Student: Which surface of the target does this binder cover? The target is a MerR family transcriptional regulator from Ruminococcus, perhaps only one domain of it, and the binder is an antibody Fv with a heavy chain (HC) and a light chain (LC). Here are the sequences.
Target: MYSVKNLPAEVNSLREVHGCGYEVKDVLTLLSNMMAELKALEECWQLKSWNKEFTKPEPYRKTRLRAARMNGYNAEDVQKLLKDLDDKITQMRLKLDVERDKKNWNQEWQTNG
Starting binder: VH: EVKLVESEGGLVQPGSSMKFSCTASGFDFSEYDMAWVRQVPGKGLEWVANINSKGNIKDYLDSLKSRFIISRDNAKNILYLQMSSLKSEDTATYYCARYVSNTVMYYWGQGTTLTVSS VL: DIVMTQSQKFMSTSVGDRVSVTCKASQNVFSYLAWYQQKPGQSPKALIYSASNRFSGVPDRFTGSGSGTDFTLTINNVQSEDLAYFCQQSYDFPWTFGGGTKLEIK

In silico complex, binder last:
């Protein structure tokens, strides 16, 4: 299971660059949106582990990453980090959906008699 | 098992209206974002519209948003596509689909064909 | 709109071959790319999400690679049921699909 705690270390690995890469502000905004969903998904998984009801968060909002005019993050580093984070988010959503679908199937079987 | 079944298609004249429904079973419909995707004969797939689990956020292909309305009834487990002012270029097989995330549609219905012809 | 181009509409191949289906985006979509398989008369089936991750139950003979604008679906040990493949970006609305690549199996 992925943890939100791993994200700060990966953020620190983005190389700062001049006149190239992606705008620092745009990258941080998108990462903030992704980290917010990861945190909400971890909370859902914890509620599920306690056999409690949970509501999946809305998927994170993708925001445009503009080419940097002056201060940017290295493009290759950004692309790798975005993929790593989206993989974690999608994998967590897939696991929660599997657990939700099991619950619904069992309820339908019991009630449709 | 997750199941999505579109209502029957048809042959209609240009300018007509039509409404497709998609009946969902085997999952908690109200927890999932849904989409309509169409496949134009001899061409590829085209995303038409999507709607979030609660039904309050809707997105459309810009060229269609004046004529097409996506909606859902979470009490009945039905997704809808209302189509008006139909044109020959709307001829396609229409699929309803369930999202995994904001990136990919994992479960698809079997499709229903709309033909718009004079 | 982001245009997804699959330059080869048809590819001739044989059972057991290795083939590579390519997909090019008109602008950077990072890794927000999925691959779908479609058999005649059937709806699409999702194979790959986020450019390279297989869905559960998808055989490991399917491998997705690439990022940014250039993506590849590699199919090892082509089977007789391997038919048509589409890429799809989900970076920016409208979400768009490639035109598809059909395998013609000898």
């Amino acid at each position: 299971m992925y943890s939100v705690k791993n994200l700060p270390a990966e953020v620190n690995s983005l190389r700062e660059v001049h006149g190239c890469g992606y705008e620092v502000k745009d990258v941080l905004t998108l990462l903030s949106n992704m980290m917010a969903e990861l945190k909400a998904l971890e909370e859902c998984w914890q509620l599920k582990s306690w056999n409690k009801e949970f509501t999946k968060p809305e998927p994170y909002r993708k925001t445009r990453l503009r080419a940097a005019r002056m201060n940017g993050y290295n493009a290759e580093d950004v692309q790798k980090l975005l993929k790593d984070l989206d993989d974690k988010i999608t994998q967590m959503r897939l696991k929660l959906d599997v657990e939700r679908d099991k619950k619904n199937w069992n309820q339908e079987w019991q009630t449709n008699g | 098992e997750v199941k999505l079944v579109e209502s029957e298609g048809g042959l209609v004249q240009p300018g007509s209206s039509m409404k497709f429904s998609c009946t969902a079973s085997g999952f908690d419909f109200s927890e999932y974002d849904m989409a309509w995707v169409r496949q134009v004969p001899g061409k590829g797939l085209e995303w038409v519209a999507n709607i979030n689990s609660k039904g309050n956020i809707k997105d459309y292909l810009d060229s269609l948003k004046s004529r097409f309305i996506i909606s859902r009834d979470n009490a009945k487990n039905i997704l809808y596509l209302q189509m008006s002012s139909l044109k020959s270029e709307d001829t396609a097989t229409y699929y309803c689909a369930r999202y995994v995330s904001n990136t990919v549609m994992y479960y698809w219905g079997q499709g229903t064909t709309l033909t718009v012809s004079s | 709109d982001i245009v997804m181009t699959q330059s080869q509409k048809f590819m001739s191949t044989s059972v057991g071959d290795r083939v590579s289906v390519t997909c090019k985006a008109s602008q950077n979509v990072f890794s927000y790319l999925a691959w779908y398989q479609q058999k005649p008369g059937q709806s699409p089936k999702a194979l790959i999400y986020s450019a390279s991750n297989r869905f559960s139950g998808v055989p490991d003979r399917f491998t997705g690679s690439g990022s940014g604008t250039d993506f590849t679906l590699t199919i090892n040990n082509v089977q007789s049921e391997d038919l048509a493949y589409f890429c799809q970006q989900s970076y920016d609305f409208p979400w768009t699909f490639g035109g598809g690549t059909k395998l013609e199996i000898k």

Tutor: It covers a long helical face plus a neighbouring loop, numbering each chain sequentially as shown. The helix runs from about Q79 to N104 and mixes acids (D86, D87, D97, D101), bases (K83, R93, R100) and greasy spots (L82, L94). The loop, F54 to L65, adds E58, Y60 and K62. HC lies over the loop and the far end of the helix, while LC sits nearer Y22, Q79 and K83. Everything here, structures and binding effects alike, is computed, and only experiments could confirm it.

Student: The first design pairs HC D33G, in CDR-H1, with LC Y91F, in CDR-L3. After these swaps, does the binder bind the target more or less avidly?

Tutor: Far less avidly, by the prediction, so the incumbent stays. HC D33 sat close to the target's E58, acid near acid, and G33 removes that clash of charge but touches nothing. LC Y91 made a hydrogen bond to the backbone of L65; F91, without a hydroxyl, only brushes K62. The whole pose also shifts, and HC Y32 loses its bond to the backbone of D97. The lost polar contacts may outweigh the charge relief, but the two swaps can't be separated.

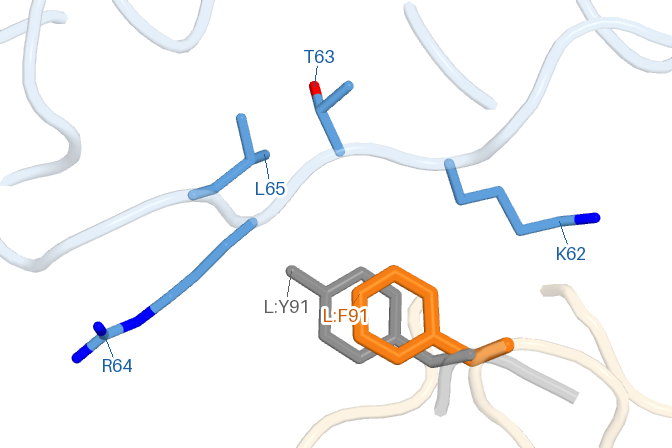
LC Y91F beside target residues K62, T63, R64 and L65, with the old side chain in gray, the new one in orange and the target's residues in blue. Only one of the repeated predictions is pictured each time, with dashes for its possible hydrogen bonds; the text follows the consensus of the predictions, so the two can differ.

Student: Next come two CDR-L1 swaps, LC F30S and LC Y32M. Do they make this a better binder?

Tutor: No, a far worse one is predicted, and the incumbent stays. F30 lies against the target's Y22, L65, Q79 and L82, while Y32 bonds to Y60 and covers K62 and D86. Serine is small and polar, a likely poor match for that greasy patch, and methionine lacks a hydroxyl to bond Y60. The model gives no trustworthy placement for the variant, so its new contacts can't be read.

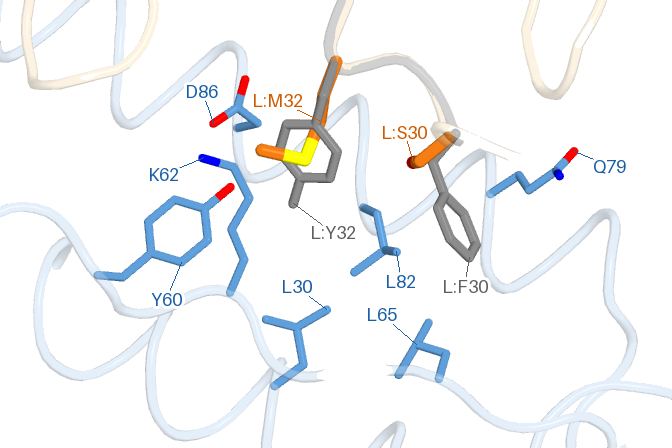
LC Y32M and F30S, laid onto the earlier design's pose, near target residues L30, Y60, K62, L65, Q79, L82 and D86.

Student: Suppose the same two positions stay greasy: LC F30I and LC Y32F. Does that variant hold on to the target more tightly?

Tutor: Seemingly not; its predicted grip loosens greatly, and the incumbent stays. Isoleucine is greasy but not aromatic, and phenylalanine keeps the ring of Y32 but loses the hydroxyl that bonded the target's Y60. That missing bond may contribute, though the pose is again unreliable and the swaps came together.

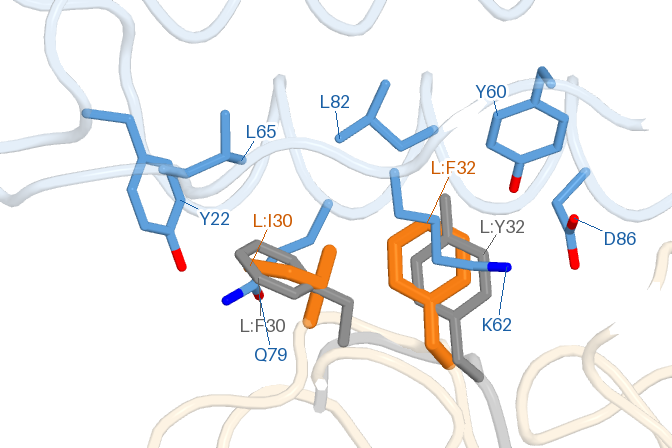
LC F30I and Y32F near target residues Y22, Y60, K62, L65, Q79, L82 and D86.

Student: When you have a moment, I would like to know how HC S101G, in CDR-H3, with LC F55L, in CDR-L2, compares with the incumbent in affinity for the target.

Tutor: It is predicted to outperform it, so both swaps are kept. HC S101 only grazed the target's T90 and R93, and G101 does little more, grazing P59 and R93. L55 still covers L94, as F55 did; both are greasy. The visible gain is elsewhere: HC Y106 now rests on L94. Perhaps the flexible glycine lets the loop settle, but the contacts don't prove it.

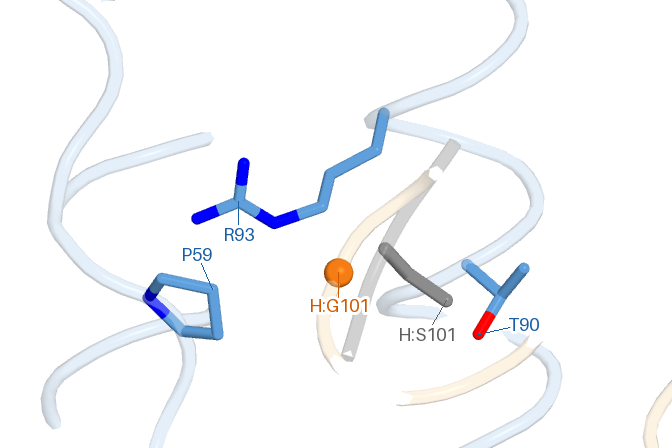
HC S101G near target residues P59, T90 and R93.

Student: Back in CDR-L1, the next design has LC N28E and LC Y32N. Does the binder now bind more or less avidly?

Tutor: Less avidly, it is predicted, and the incumbent stays. N28 had hydrogen bonds to the target's Y22 and Q79, whereas E28 merely skims them. N32 bonds to K62 and touches it, but no longer reaches Y60 or D86. Asparagine is smaller than tyrosine, which probably explains the narrower coverage. Either swap could be behind the loss.

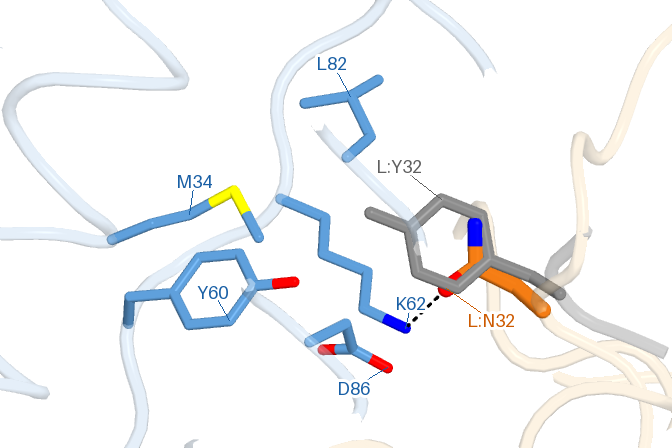
LC Y32N near target residues M34, Y60, K62, L82 and D86.

Student: On the heavy chain, take Y32F in CDR-H1 and S53Y in CDR-H2. Is this binder a better one?

Tutor: No, a worse one by prediction; the incumbent stays. HC Y32 bonded to D101 and to the backbone of D97, and also touched R100. F32 keeps only its contact with D97, as expected without a hydroxyl. S53 had no lasting contact, while Y53 gains one with T55 and a bond to the backbone of K56. Those gains don't appear to make up the difference.

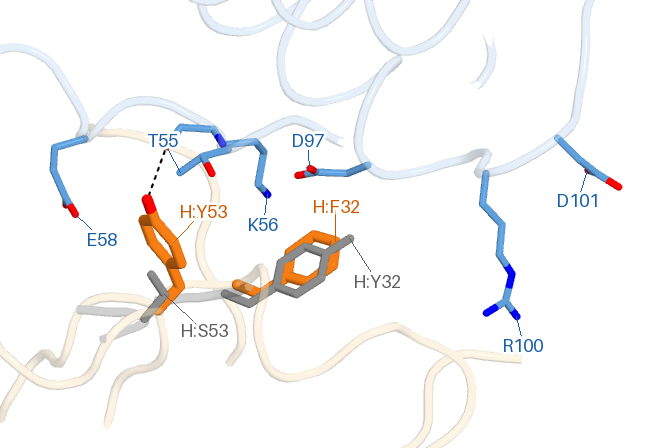
HC Y32F and S53Y near target residues T55, K56, E58, D97, R100 and D101.

Student: Now HC E31D, in CDR-H1, comes with HC G101S, which puts back the original serine. Does the variant hold on more tightly?

Tutor: Seemingly not; the model has its grip far weaker, and the incumbent keeps E31 and G101. D31 still forms a salt bridge with the target's R100, and its backbone bonds to K56, so lost charge isn't the explanation. S101 even rests on P59. But HC Y32 leaves R100 and HC Y106 leaves L94. The shorter acid may pull the loop differently, though the serine could equally be involved.

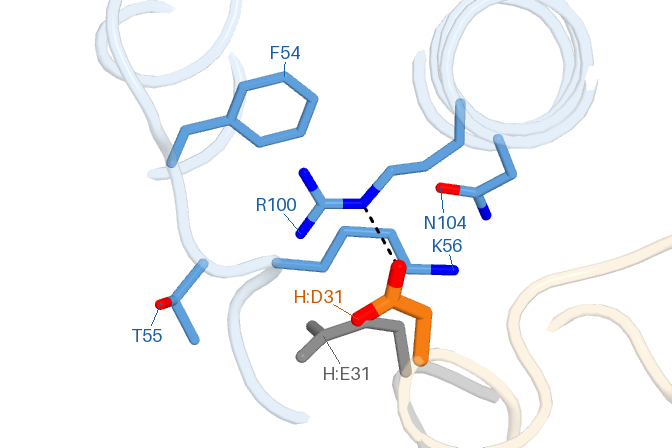
HC E31D near target residues F54, T55, K56, R100 and N104.

Student: When convenient, how does HC E31H, paired with LC Y49S in the light-chain framework, compare with the incumbent in affinity?

Tutor: It is predicted to fall far short, so the incumbent stays. E31 pairs its negative charge with the target's R100, and histidine can't supply that charge. LC Y49 covers T90 and L94, where serine offers much less surface. Either loss could matter, and the model places this variant too poorly to say more.

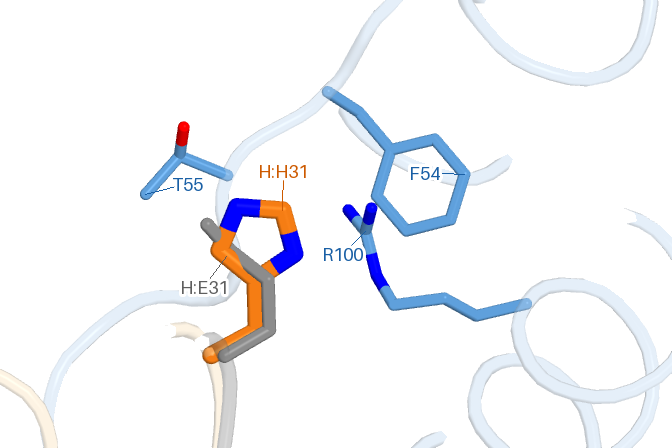
HC E31H, laid onto the earlier design's pose, near target residues F54, T55 and R100.

Student: What about HC F27L, in CDR-H1, with LC N53Y, in CDR-L2? Is binding more or less avid?

Tutor: Much less avid, the prediction says, and the incumbent stays. HC F27 only skimmed D101 and N104, and L27 skims R100 and D101. LC N53 had a hydrogen bond to the target's D87; Y53 touches D87 without that bond. HC R98 gains a salt bridge with D97, and HC N102 reaches Y60 and K62, yet HC E31 loses its salt bridge with R100. That lost charge pairing may weigh heavily, but neither swap can be singled out.

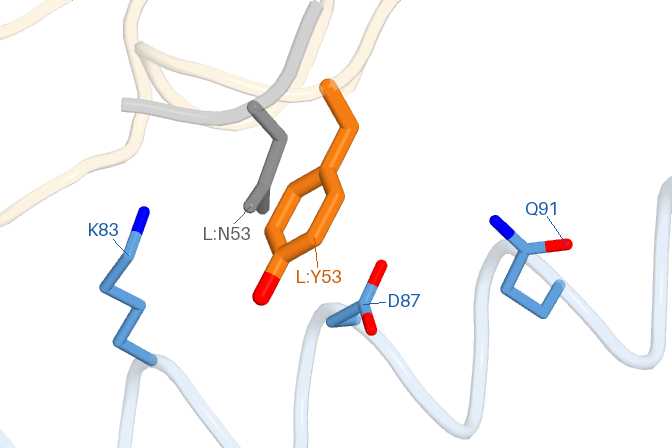
LC N53Y near target residues K83, D87 and Q91.

Student: The next design has HC Y106E, in CDR-H3, and LC F30A. Does it make a better binder?

Tutor: No, a far worse one is expected, and the incumbent stays. HC Y106 rests on the target's L94, a greasy residue that an acid suits poorly. LC A30 is too small to cover what F30 covers across Y22, L65, Q79 and L82. Both are plausible culprits, but the modelled pose is unreliable.

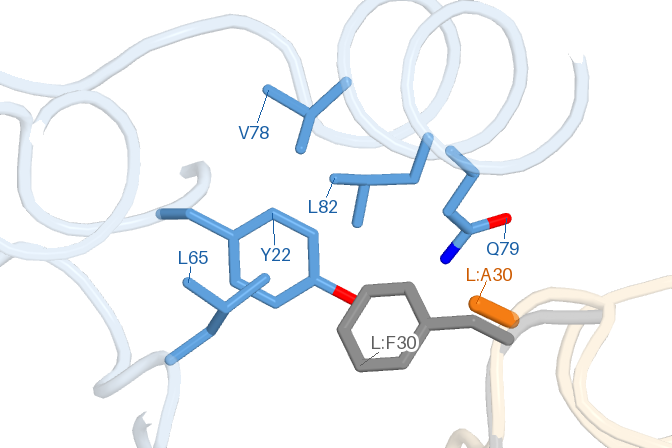
LC F30A near target residues Y22, L65, V78, Q79 and L82.

Student: And a larger aromatic, HC Y106W, along with LC S90T in CDR-L3? Does that hold on more tightly?

Tutor: Seemingly not; its predicted grip is far looser, so the incumbent stays. Tryptophan could in principle cover L94, and S90 bonds to the target's K62 through its backbone, which threonine also has. The contacts therefore don't explain the result, and the pose can't be trusted.

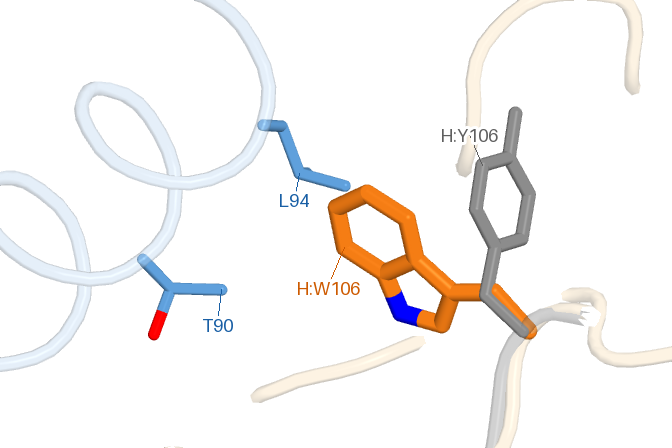
HC Y106W, laid onto the earlier design's pose, near target residues T90 and L94.

Student: I would also like to know how LC S52D, in CDR-L2, with LC F93Y, in CDR-L3, compares with the incumbent in affinity.

Tutor: It is predicted to do better, and both swaps are kept. S52 had a hydrogen bond to the target's K83, and D52 turns that into a salt bridge, though it also sits near the like-charged D87. Opposite charges probably favor the swap. Residue 93 has no lasting contact before or after, so its part is unclear.

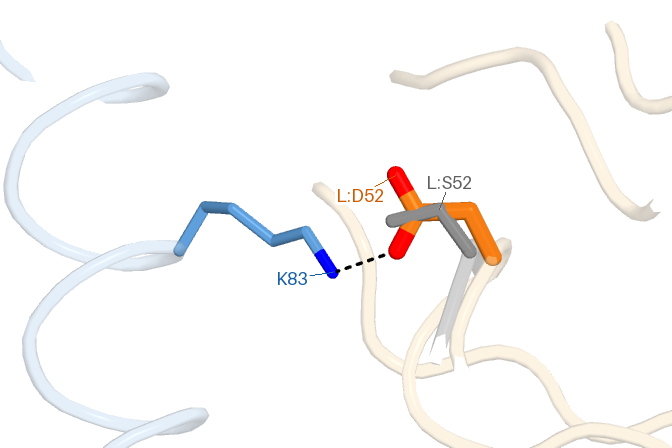
LC S52D near target residue K83.

Student: Next, HC Y106N with LC Y32T. More avid or less?

Tutor: Far less avid, according to the prediction; the incumbent stays. N106 only grazes the target's L94, and T32 touches nothing lasting, giving up Y60, K62 and D86. Both side chains are smaller than tyrosine, which fits the lost coverage. HC D28 also loses its salt bridge with R100, so the damage spreads beyond the swapped positions.

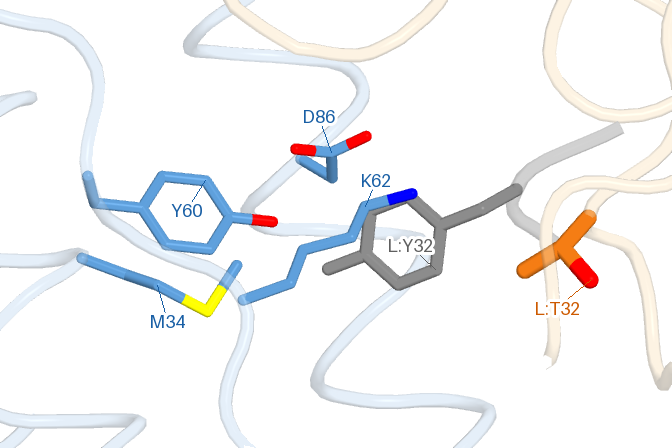
LC Y32T near target residues M34, Y60, K62 and D86.

Student: Staying in CDR-H3, take HC V104M with HC Y106K. Is this a better binder?

Tutor: Yes, by prediction, and both swaps are kept. V104 touched nothing lasting, while M104 just grazes the target's L94. K106 still rests on L94, as Y106 did, perhaps because lysine's long hydrocarbon stem can cover a greasy residue. How the two share the gain is unknown.

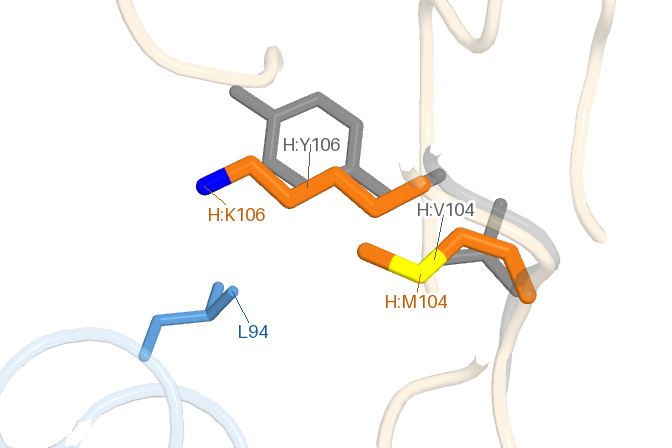
HC Y106K and V104M near target residue L94.

Student: Then HC N52I, in CDR-H2, with LC Y49N. Does this one hold on more tightly?

Tutor: Seemingly not; its grip is predicted to be far weaker, and the incumbent stays. HC N52 bonds to the target's E58 and lies against it, but isoleucine's side chain can't hydrogen bond. LC Y49 covers T90 and L94, which the smaller asparagine probably can't match. The pose is unreliable, so the blame can't be divided.

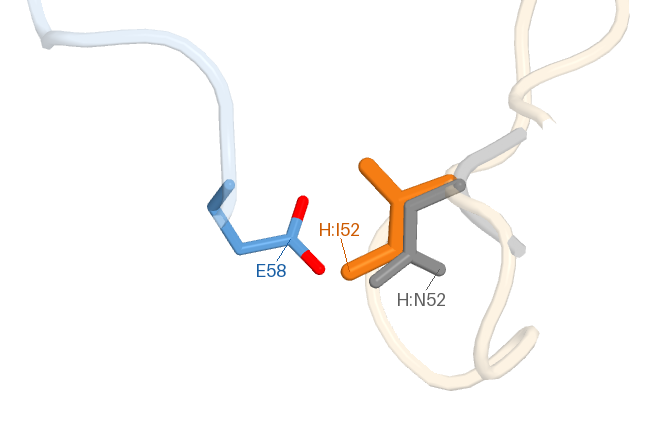
HC N52I, laid onto the earlier design's pose, near target residue E58.

Student: So which design finishes as the best?

Tutor: The one carrying HC S101G, V104M and Y106K with LC F55L, S52D and F93Y. It is predicted to bind far better than the starting binder, with a confidently modelled interface.
Final binder: VH: EVKLVESEGGLVQPGSSMKFSCTASGFDFSEYDMAWVRQVPGKGLEWVANINSKGNIKDYLDSLKSRFIISRDNAKNILYLQMSSLKSEDTATYYCARYVGNTMMKYWGQGTTLTVSS VL: DIVMTQSQKFMSTSVGDRVSVTCKASQNVFSYLAWYQQKPGQSPKALIYSADNRLSGVPDRFTGSGSGTDFTLTINNVQSEDLAYFCQQSYDYPWTFGGGTKLEIK

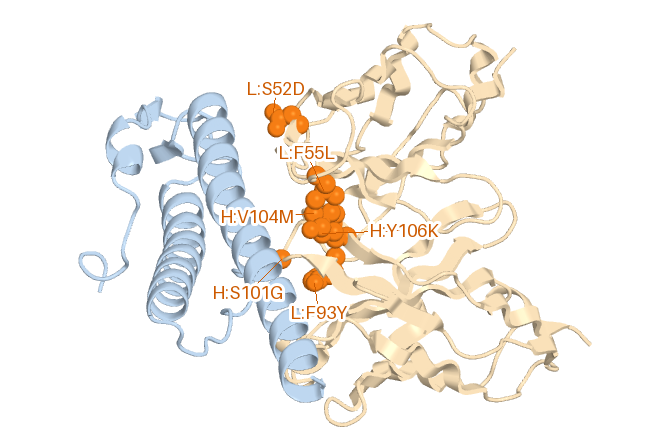
The whole final complex, with the target in pale blue, the binder in pale orange and the side chains that differ from the start as orange spheres.

Student: What, then, does this target want from a binder?

Tutor: The predictions favor matching each patch in kind. On LC, they favor an aromatic at 30 against Y22, L65 and L82; serine, isoleucine and alanine all came with losses. They favor tyrosine at 32, with ring and hydroxyl, for Y60, K62 and D86, since four replacements fared worse. Tyrosine at 49 suits T90 and L94, an acid at 52 suits K83, and asparagine at 53 suits D87.

On HC, they favor glutamate at 31 facing R100, tyrosine at 32 for D97 and D101, and asparagine at 52 for E58. At 106, L94 seems to want a long side chain with a greasy stretch: lysine did well, while glutamate, asparagine and tryptophan did not, and tryptophan's failure remains unexplained.

What to avoid is trimming the aromatics, dropping hydroxyls that bond the target, or losing the acid that faces R100. HC D33 near E58 looks awkward, yet its one replacement came with a large loss. Because every design changed two positions at once, these are leanings, not proofs.